# Designing an antibody Fv against a probable RNA 2-phosphotransferase

This site asks a binder to cover exposed hydrophobic side chains without stranding the charges among them. It combines a lysine- and arginine-rich helical surface with a proline-rich loop, and belongs to a probable RNA 2-phosphotransferase from Pirellulaceae.

Target sequence: MIPLTNHPATEKPPVFRLGGMNKRLTRISKYLTFILRHAPQSIGLNLDADGFASVDELVSNANASGKSITVEQVHQVVAGHETPMFALSDDGQRIQAL

Starting Fv: VH: EVQLVESGGGLVKPGGSLKLSCTASGFTFSKDDMSWVRQTPEKRLEWVAFINKDGSKKYYPDTVKGRFTISRDNAENTLYLQMSSLKSEDTAIYYCARVLYGMLDYWGLGTTLTVSS VL: DIQMTQSPSSLSASLGGRVTITCKASQDIDDNVAWYQHKPGKGPRLLIHYTDLLDPGIPSRFSGSGSGRDYSFSISNLEPEDVATYYCLQTNDGYSFGAGTKLELK

Predicted structure:
């Protein structure tokens, strides 16, 4: 008797993976995701109607709350995801979470 | 304020069916993946189902595959779990949870399913 | 599947004290561990993710550490509100929870 299933026994949900980023940028990426998606007010950050915030304001307010983040690191995080998680405005001055 | 409110639990005989609902508010539901997790009477937490933000991908552990179906209605901000062929080991508190960055960052209050003769 | 072995199963400690809970993964999980607080009648509450990143609004008396397969979670300056069951979760390959640790105050 031939078994009815030839498929893999287990399927699992996708896990977040960061291609090409070190652990410092990974920590920054997770932090930016929480702030921009769910808790911008926790650092006094205001999003516009399309969900964008100023990169400079984000960095300034995050650092005032005890982080140590640079604008360059924010840009590295945006560019470092294999699947886009953030978008920058054309001039690079504003950021949104996708 | 984020809220996830589950409903639809109850008492069901083995072999029966039940559909759970989870209503979301306080965030953009259609942008987030969602999951169901249950807590057994022994207080163990077990992942039950996962659905991506547009509903095109669904995943289940082998313990429930073929019996449970996760679905979502993004226009109504509602997540569902259709359960069939229920067994006594499916007795649990069922939570819906929002997925962020691959982890379960916000959970509802739970709804209780009891499967008993 | 990745198994998470959580220790101890229960703890009793004094107000103002410090406790530590450990989780050992059956394989390397690359820091993909989260810690949850669960009280009866409520949903689990995320405290820490990615080993040591506190969720917004979580007091700094909660902390996490570890690498590879071995991870720890600590609460300092214990308060009455900390009475709960605590769970670790790995998210490196699917979802696997530790069995939980019930914390009580003396």
């Amino acid at each position: 008797m031939i078994p009815l299933t030839n498929h893999p026994a287990t399927e699992k949900p996708p896990v977040f993976r960061l291609g090409g980023m070190n652990k410092r940028l990974t920590r920054i990426s997770k932090y930016l995701t929480f702030i921009l998606r769910h808790a911008p007010q926790s650092i006094g950050l205001n999003l516009d109607a399309d969900g964008f915030a100023s990169v400079d304001e984000l960095v300034s307010n995050a650092n005032a709350s005890g982080k140590s983040i640079t604008v360059e690191q924010v840009h590295q995080v945006v560019a470092g995801h294999e699947t886009p998680m953030f978008a920058l405005s054309d001039d690079g001055q504003r950021i949104q979470a996708l | 304020e984020v809220q996830l409110v589950e409903s639809g639990g109850g008492l069901v005989k083995p072999g029966g069916s039940l559909k759970l609902s989870c209503t979301a508010s306080g965030f953009t539901f259609s942008k987030d993946d969602m999951s169901w997790v249950r807590q057994t009477p022994e207080k163990r937490l077990e992942w039950v189902a996962f659905i991506n933000k547009d509903g095109s991908k669904k995943y289940y552990p082998d313990t429930v595959k073929g019996r449970f179906t996760i679905s979502r209605d993004n226009a109504e901000n509602t997540l569902y779990l259709q359960m069939s062929s229920l067994k006594s080991e499916d007795t649990a508190i069922y939570y819906c949870a929002r997925v962020l960055y691959g982890m379960l960052d916000y959970w509802g209050l739970g709804t209780t399913l009891t499967v008993s003769s | 599947d990745i198994q998470m072995t959580q220790s101890p199963s229960s703890l009793s400690a004094s107000l103002g004290g410090r406790v530590t809970i450990t989780c050992k993964a059956s394989q390397d999980i690359d820091d993909n561990v989260a810690w949850y607080q669960h009280k009866p009648g409520k949903g689990p509450r995320l405290l820490i993710h990615y080993t040591d990143l506190l969720d917004p609004g979580i007091p700094s008396r909660f902390s996490g550490s570890g690498s590879g397969r071995d991870y720890s979670f600590s609460i300092s300056n214990l308060e009455p509100e900390d009475v709960a069951t605590y769970y670790c979760l790995q998210t490196n390959d699917g979802y696997s929870f530790g069995a939980g640790t019930k914390l009580e105050l003396k």

Residues are numbered sequentially along each chain, not by an antibody scheme. All structures here are predicted, and every binding outcome is computed from them rather than measured. Each candidate is compared with the parent, the best design so far. The first parent has no reliably modelled pose.

## 1. Heavy-chain Y59->I, light-chain Y50->F

This candidate is predicted to bind more weakly and is dropped. CDR-H2 trades a ring for a branched side chain, and CDR-L2 loses a hydroxyl. Neither design docks convincingly, so contacts cannot explain the difference.

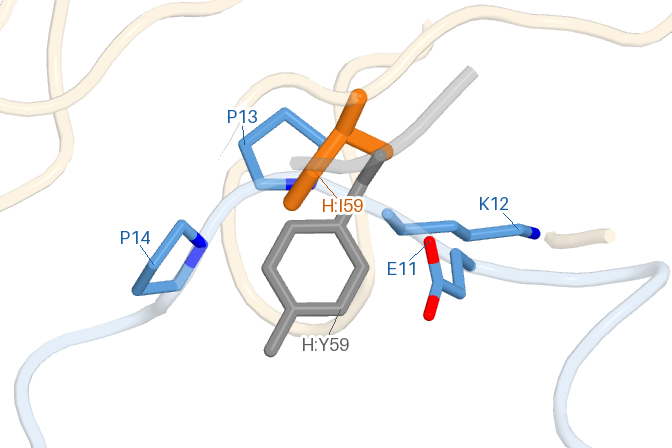
Heavy-chain Y59->I near target E11, K12, P13 and P14, with the old side chain gray, the new one orange and target residues blue. The close-ups each come from a single predicted structure, whose polar contacts are dashed; only those that persist from model to model count as bonds in the text.

## 2. Heavy-chain Y59->E

Predicted affinity is essentially unchanged, and the parent stays. The CDR-H2 glutamate lies against target K12, but the complementary charges form no salt bridge in the model.

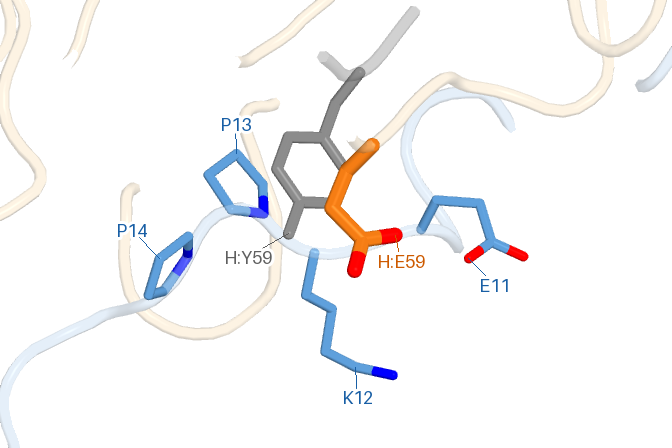
Heavy-chain Y59->E near target E11, K12, P13 and P14.

## 3. Heavy-chain G102->N

Predicted affinity rises, and this becomes the parent. The Fv now has a credible pose, with the CDR-H3 asparagine resting on target F16. Replacing glycine adds contact surface and restricts the backbone, either of which may help settle the loop.

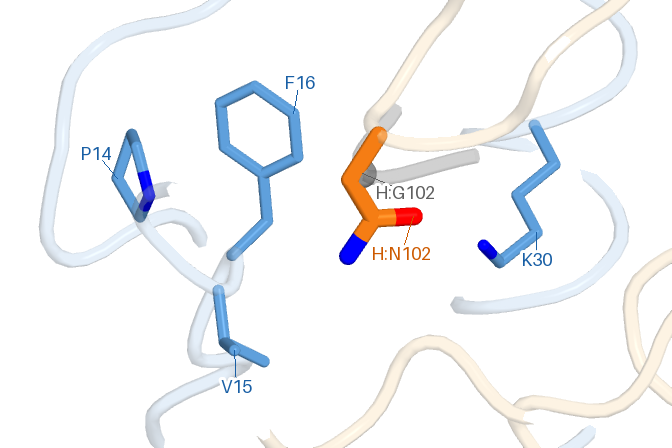
Heavy-chain G102->N near target P14, V15, F16 and K30.

## 4. Heavy-chain Y106->R

The candidate is predicted to bind worse and is discarded. This CDR-H3 tyrosine makes no consistent target contact, yet the pose becomes uncertain with arginine. The contacts offer no explanation.

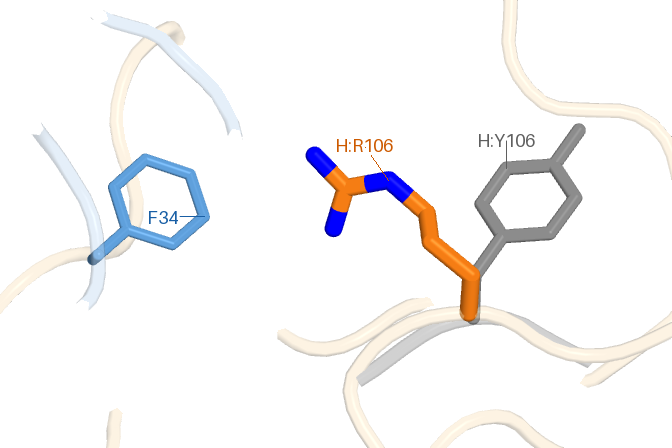
Heavy-chain Y106->R near target F34.

## 5. Heavy-chain L100->N and Y101->S

Predicted affinity falls, so the parent stands. In its CDR-H3, L100 covers target T33, F34 and H38, while Y101 touches target F16, K30, T33, H81 and M85 and hydrogen-bonds to S29. With smaller polar replacements, no clear pose remains. Lost hydrophobic surface is a likely cause, though the two effects are not separated here.

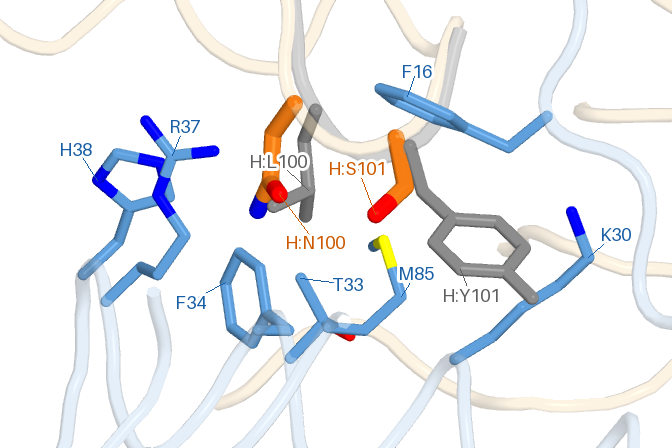
Heavy-chain L100->N and Y101->S near target F16, K30, T33, F34, R37, H38 and M85.

## 6. Light-chain N32->F, D52->T, L53->H and Y95->G

This combination is predicted to bind much more weakly and is dropped. In the parent's CDR-L2, D52 forms a salt bridge with target R27 and L53 leans on the same arginine. Light-chain N32 grazes target K30, and Y95 meets target P13. The candidate has no dependable pose. Disrupting the charge pair and nonpolar contact at R27 could contribute, but no single mutation can be blamed.

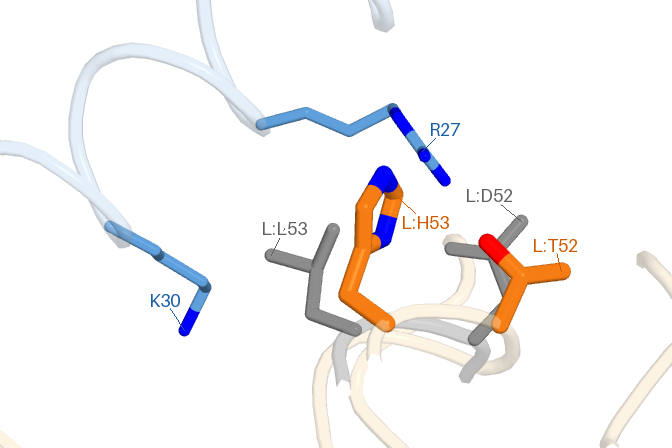
Light-chain D52->T and L53->H, overlaid on the parent's pose, near target R27 and K30.

## 7. Heavy-chain D32->Q, light-chain L53->W

Predicted affinity falls sharply, and neither mutation is kept. Heavy-chain D32, in CDR-H1, pairs with target R37 and hydrogen-bonds to H38; neutral glutamine cannot preserve that salt bridge. Tryptophan may also fit poorly where light-chain L53 meets target R27. The pose becomes unreliable, leaving both explanations open.

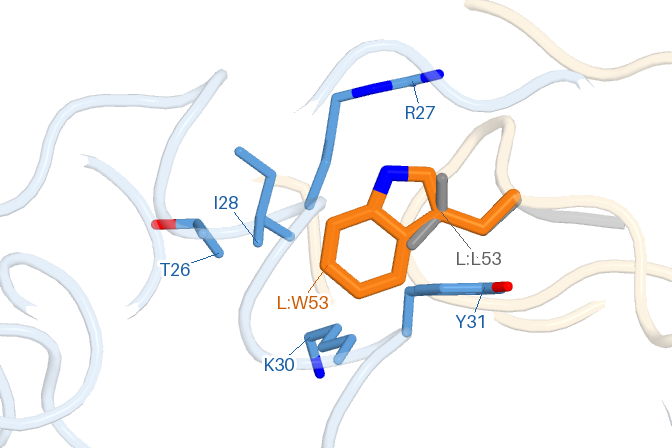
Light-chain L53->W, overlaid on the parent's pose, near target T26, R27, I28, K30 and Y31.

## 8. Heavy-chain F50->L, light-chain L53->G

The pair is predicted to bind worse and is set aside. Heavy-chain F50, in CDR-H2, lies against target P13 and P14, a favorable pairing of aromatic and proline rings. Leucine gives up the ring, while glycine removes the light-chain side chain touching target R27. Either loss might account for the uncertain docking.

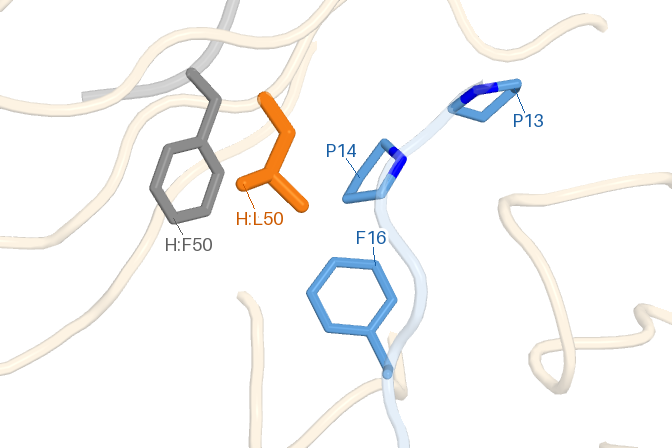
Heavy-chain F50->L near target P13, P14 and F16.

## 9. Light-chain Y50->G

With this single mutation, the Fv is predicted to bind far worse, and the parent remains. The CDR-L2 tyrosine spans target T26, R27 and K30, and without it no convincing pose emerges. Its ring probably supplies a platform for the long aliphatic stems of these basic residues.

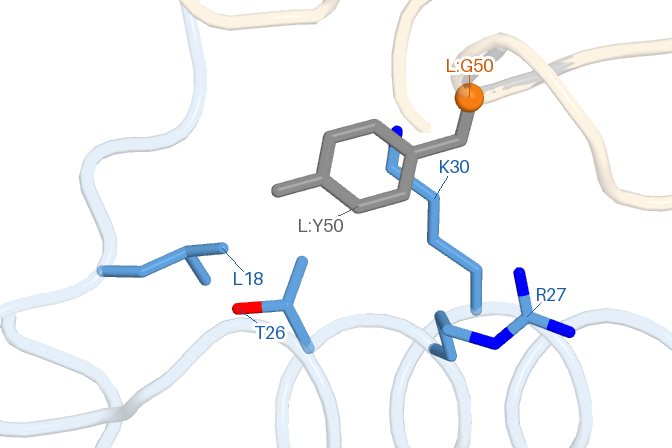
Light-chain Y50->G, overlaid on the parent's pose, near target L18, T26, R27 and K30.

## 10. Heavy-chain Y101->S

Predicted affinity falls, so tyrosine stays. This mutation unsettles the pose even without heavy-chain L100->N. Serine keeps a hydroxyl but is presumably too short to reach target S29 or cover the surface around F16, K30, T33 and M85.

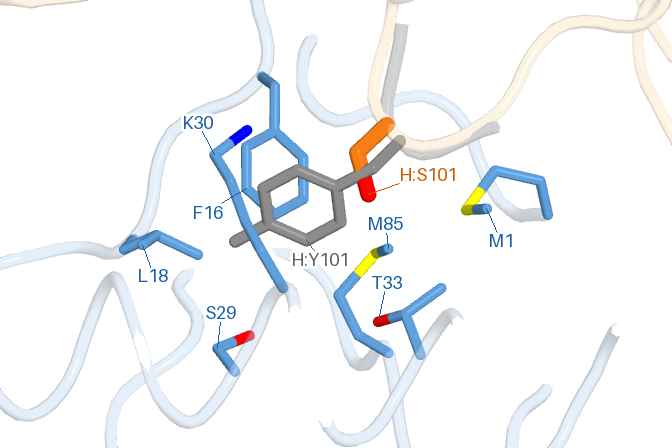
Heavy-chain Y101->S near target F16, L18, S29, K30, T33 and M85.

## 11. Heavy-chain F50->R, R98->Q and Y106->R, light-chain D93->S

The candidate is predicted to bind more tightly and becomes the parent. The pose shifts. Heavy-chain R106 now touches and hydrogen-bonds to target H38, taking over a role from R98, whose glutamine replacement only brushes that histidine. Heavy-chain position 50 exchanges target P13 and P14 for F16. In CDR-L3, S93 gives up aspartate's salt bridge to target K12 but contacts P13 and hydrogen-bonds to its backbone.

Elsewhere on the heavy chain, Y101 gains target L18, Y59 moves from target E11 and K12 to F16, W47 loses target P13, and D62 comes near the like charge of target E11.

Y106->R alone lowers predicted affinity, so its effect appears to depend on context, perhaps on removing the nearby heavy-chain R98. The credit belongs to the set.

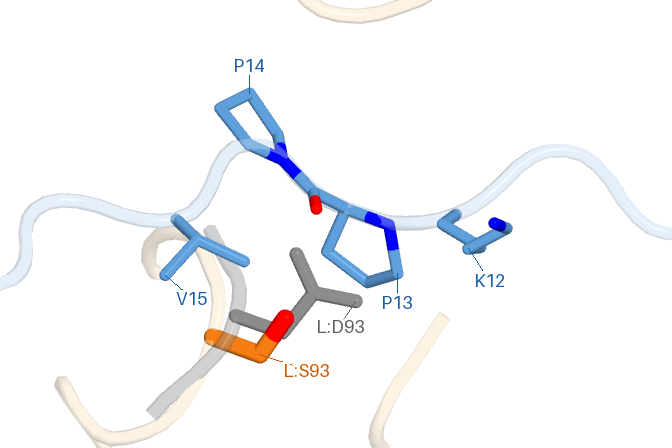
Light-chain D93->S near target K12, P13, P14 and V15.

## 12. Light-chain D55->S

Predicted affinity rises, and the serine is carried forward. The CDR-L2 aspartate sits against target F34, whereas serine only skims H38. Removing a charge from beside a hydrophobic ring may ease the cost of shedding water, although heavy-chain D105 now contacts F34, so that cannot be the whole explanation.

Heavy-chain W47 and Y59 also reach target P13, and D62 leaves target E11. In exchange, heavy-chain Y59 loses target F16 and Y101 loses H81.

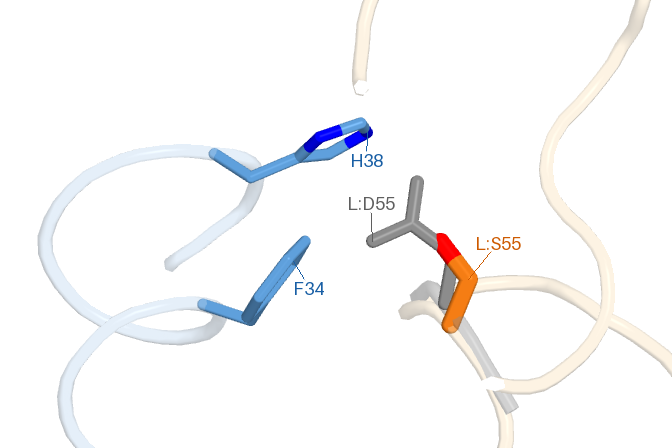
Light-chain D55->S near target F34 and H38.

## 13. Heavy-chain Y101->E, light-chain N92->F

This candidate is predicted to bind much worse and is not kept. The glutamate still touches target K30 and T33 and hydrogen-bonds to T33, but loses tyrosine's contacts with F16, S29 and M85. In CDR-L3, phenylalanine makes fuller contact with target V15 than asparagine does. Given the serine result, the missing heavy-chain ring is the likelier cause, though the pair is not separated.

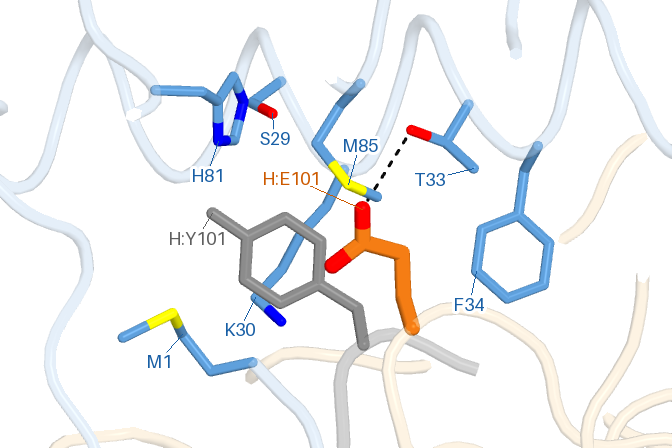
Heavy-chain Y101->E near target S29, K30, T33, F34, H81 and M85.

## 14. Light-chain L53->F

Predicted affinity falls steeply, and leucine stays. Phenylalanine retains target R27 but swaps K30 for Y31, and the pose shifts. Heavy-chain R106 loses its hydrogen bonds to target H38, and Y59 loses target P13. New heavy-chain contacts do not compensate: L100 with target H38, Y101 with H81, and N102 with the F16 backbone. Leucine's shape seems to support an arrangement that the bulkier ring disturbs.

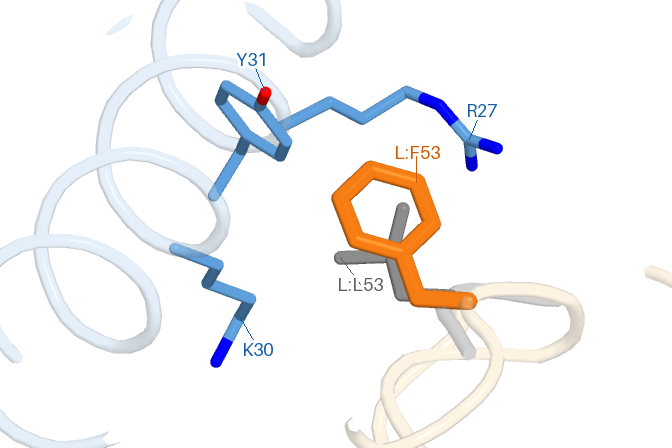
Light-chain L53->F near target R27, K30 and Y31.

## 15. Light-chain Y50->W and G94->S

The Fv is predicted to bind far more weakly, so the parent is retained. Its Y50 lies across target T26, R27 and K30, while G94 in CDR-L3 lightly touches target P13. The candidate cannot be placed with confidence. Tryptophan may crowd the helix, or serine may strain a loop that needs glycine.

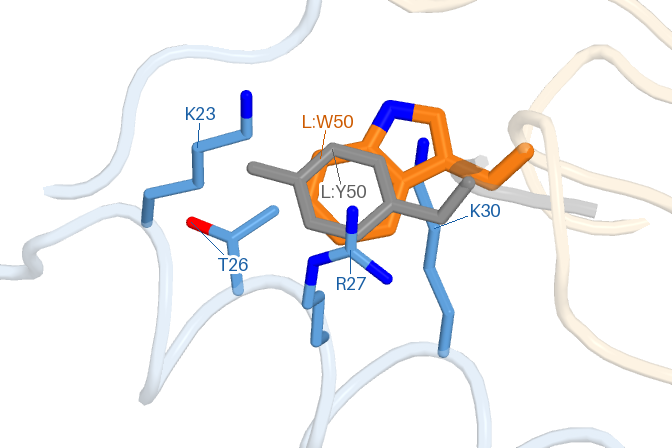
Light-chain Y50->W near target K23, T26, R27 and K30.

## 16. Heavy-chain M103->L and L104->F

This pair is predicted to bind better and becomes the parent. Leucine keeps methionine's contact with target F34, and neither residue at position 104 touches the target consistently. Heavy-chain W47 gains target P14, while Y59 loses P13. The contacts explain little; a less flexible side chain at 103 or firmer support beneath CDR-H3 could be responsible.

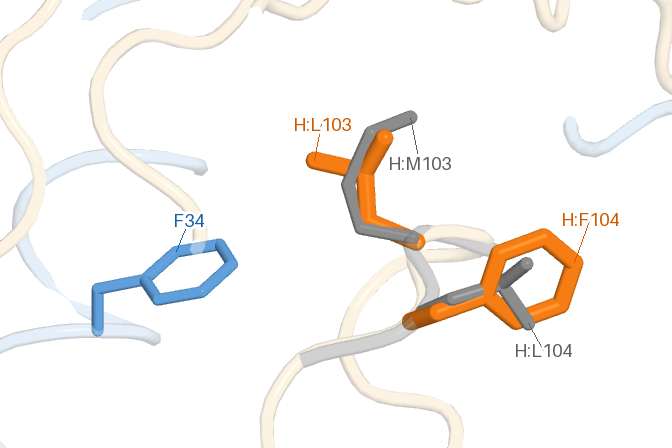
Heavy-chain M103->L and L104->F near target F34.

## 17. Heavy-chain Y59->W, light-chain D52->W

Predicted affinity falls a long way, and both mutations are dropped. In the parent, heavy-chain Y59 rests on target P14 and light-chain D52 bridges to target R27. No trustworthy pose remains with the tryptophans. Losing the salt bridge is a plausible cause, but added bulk at either position may also matter.

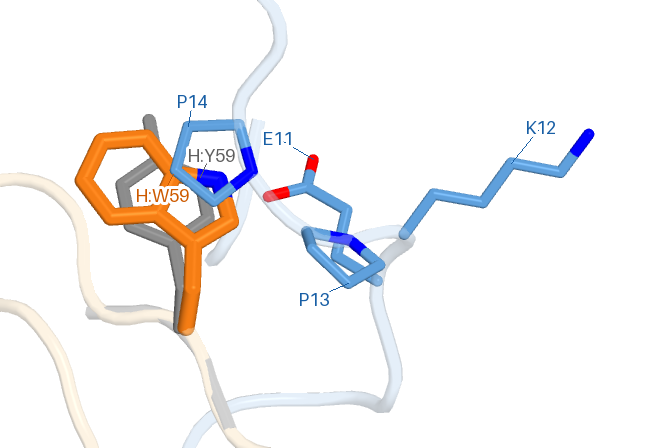
Heavy-chain Y59->W, overlaid on the parent's pose, near target E11, K12, P13 and P14.

## The best design

Candidate 16 is the best overall and is predicted to bind far more tightly than the starting Fv, with moderate confidence in its interface. It carries heavy-chain F50->R, R98->Q, G102->N, M103->L, L104->F and Y106->R, plus light-chain D55->S and D93->S.

Final Fv: VH: EVQLVESGGGLVKPGGSLKLSCTASGFTFSKDDMSWVRQTPEKRLEWVARINKDGSKKYYPDTVKGRFTISRDNAENTLYLQMSSLKSEDTAIYYCAQVLYNLFDRWGLGTTLTVSS VL: DIQMTQSPSSLSASLGGRVTITCKASQDIDDNVAWYQHKPGKGPRLLIHYTDLLSPGIPSRFSGSGSGRDYSFSISNLEPEDVATYYCLQTNSGYSFGAGTKLELK

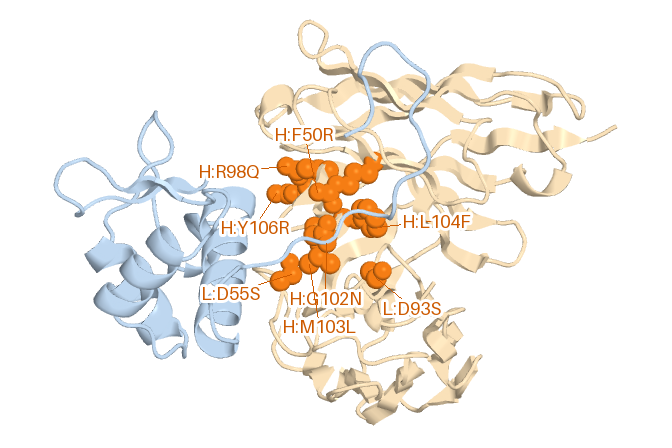
The final complex, with the target pale blue, the binder pale orange and side chains that differ from the start as orange spheres.

## What this target wants from a binder

The predictions favor a largely hydrophobic center. Heavy-chain Y101 covers target L18, K30, T33 and M85 and hydrogen-bonds to S29, while N102 meets target F16. Heavy-chain L100 and L103 and light-chain L46, H49 and P56 surround target F34, near which serine is preferred to aspartate at light-chain 55. Light-chain Y50 and L53 lie along target R27 and K30, and heavy-chain W47 and Y59 meet target P14.

Around this center, the models favor acids facing the target's bases: light-chain D30 and D31 for K23, light-chain D52 for R27, and heavy-chain D32 for R37. None of these acids is tested alone. Heavy-chain D105 and R106 hydrogen-bond to target H38, though the arginine is favored only alongside its companion mutations.

The predictions argue most directly against shrinking heavy-chain Y101 or light-chain Y50, and against phenylalanine at light-chain 53. Combined mutations also caution against removing the acids that face target R27 and R37, or introducing tryptophan into CDR-L2.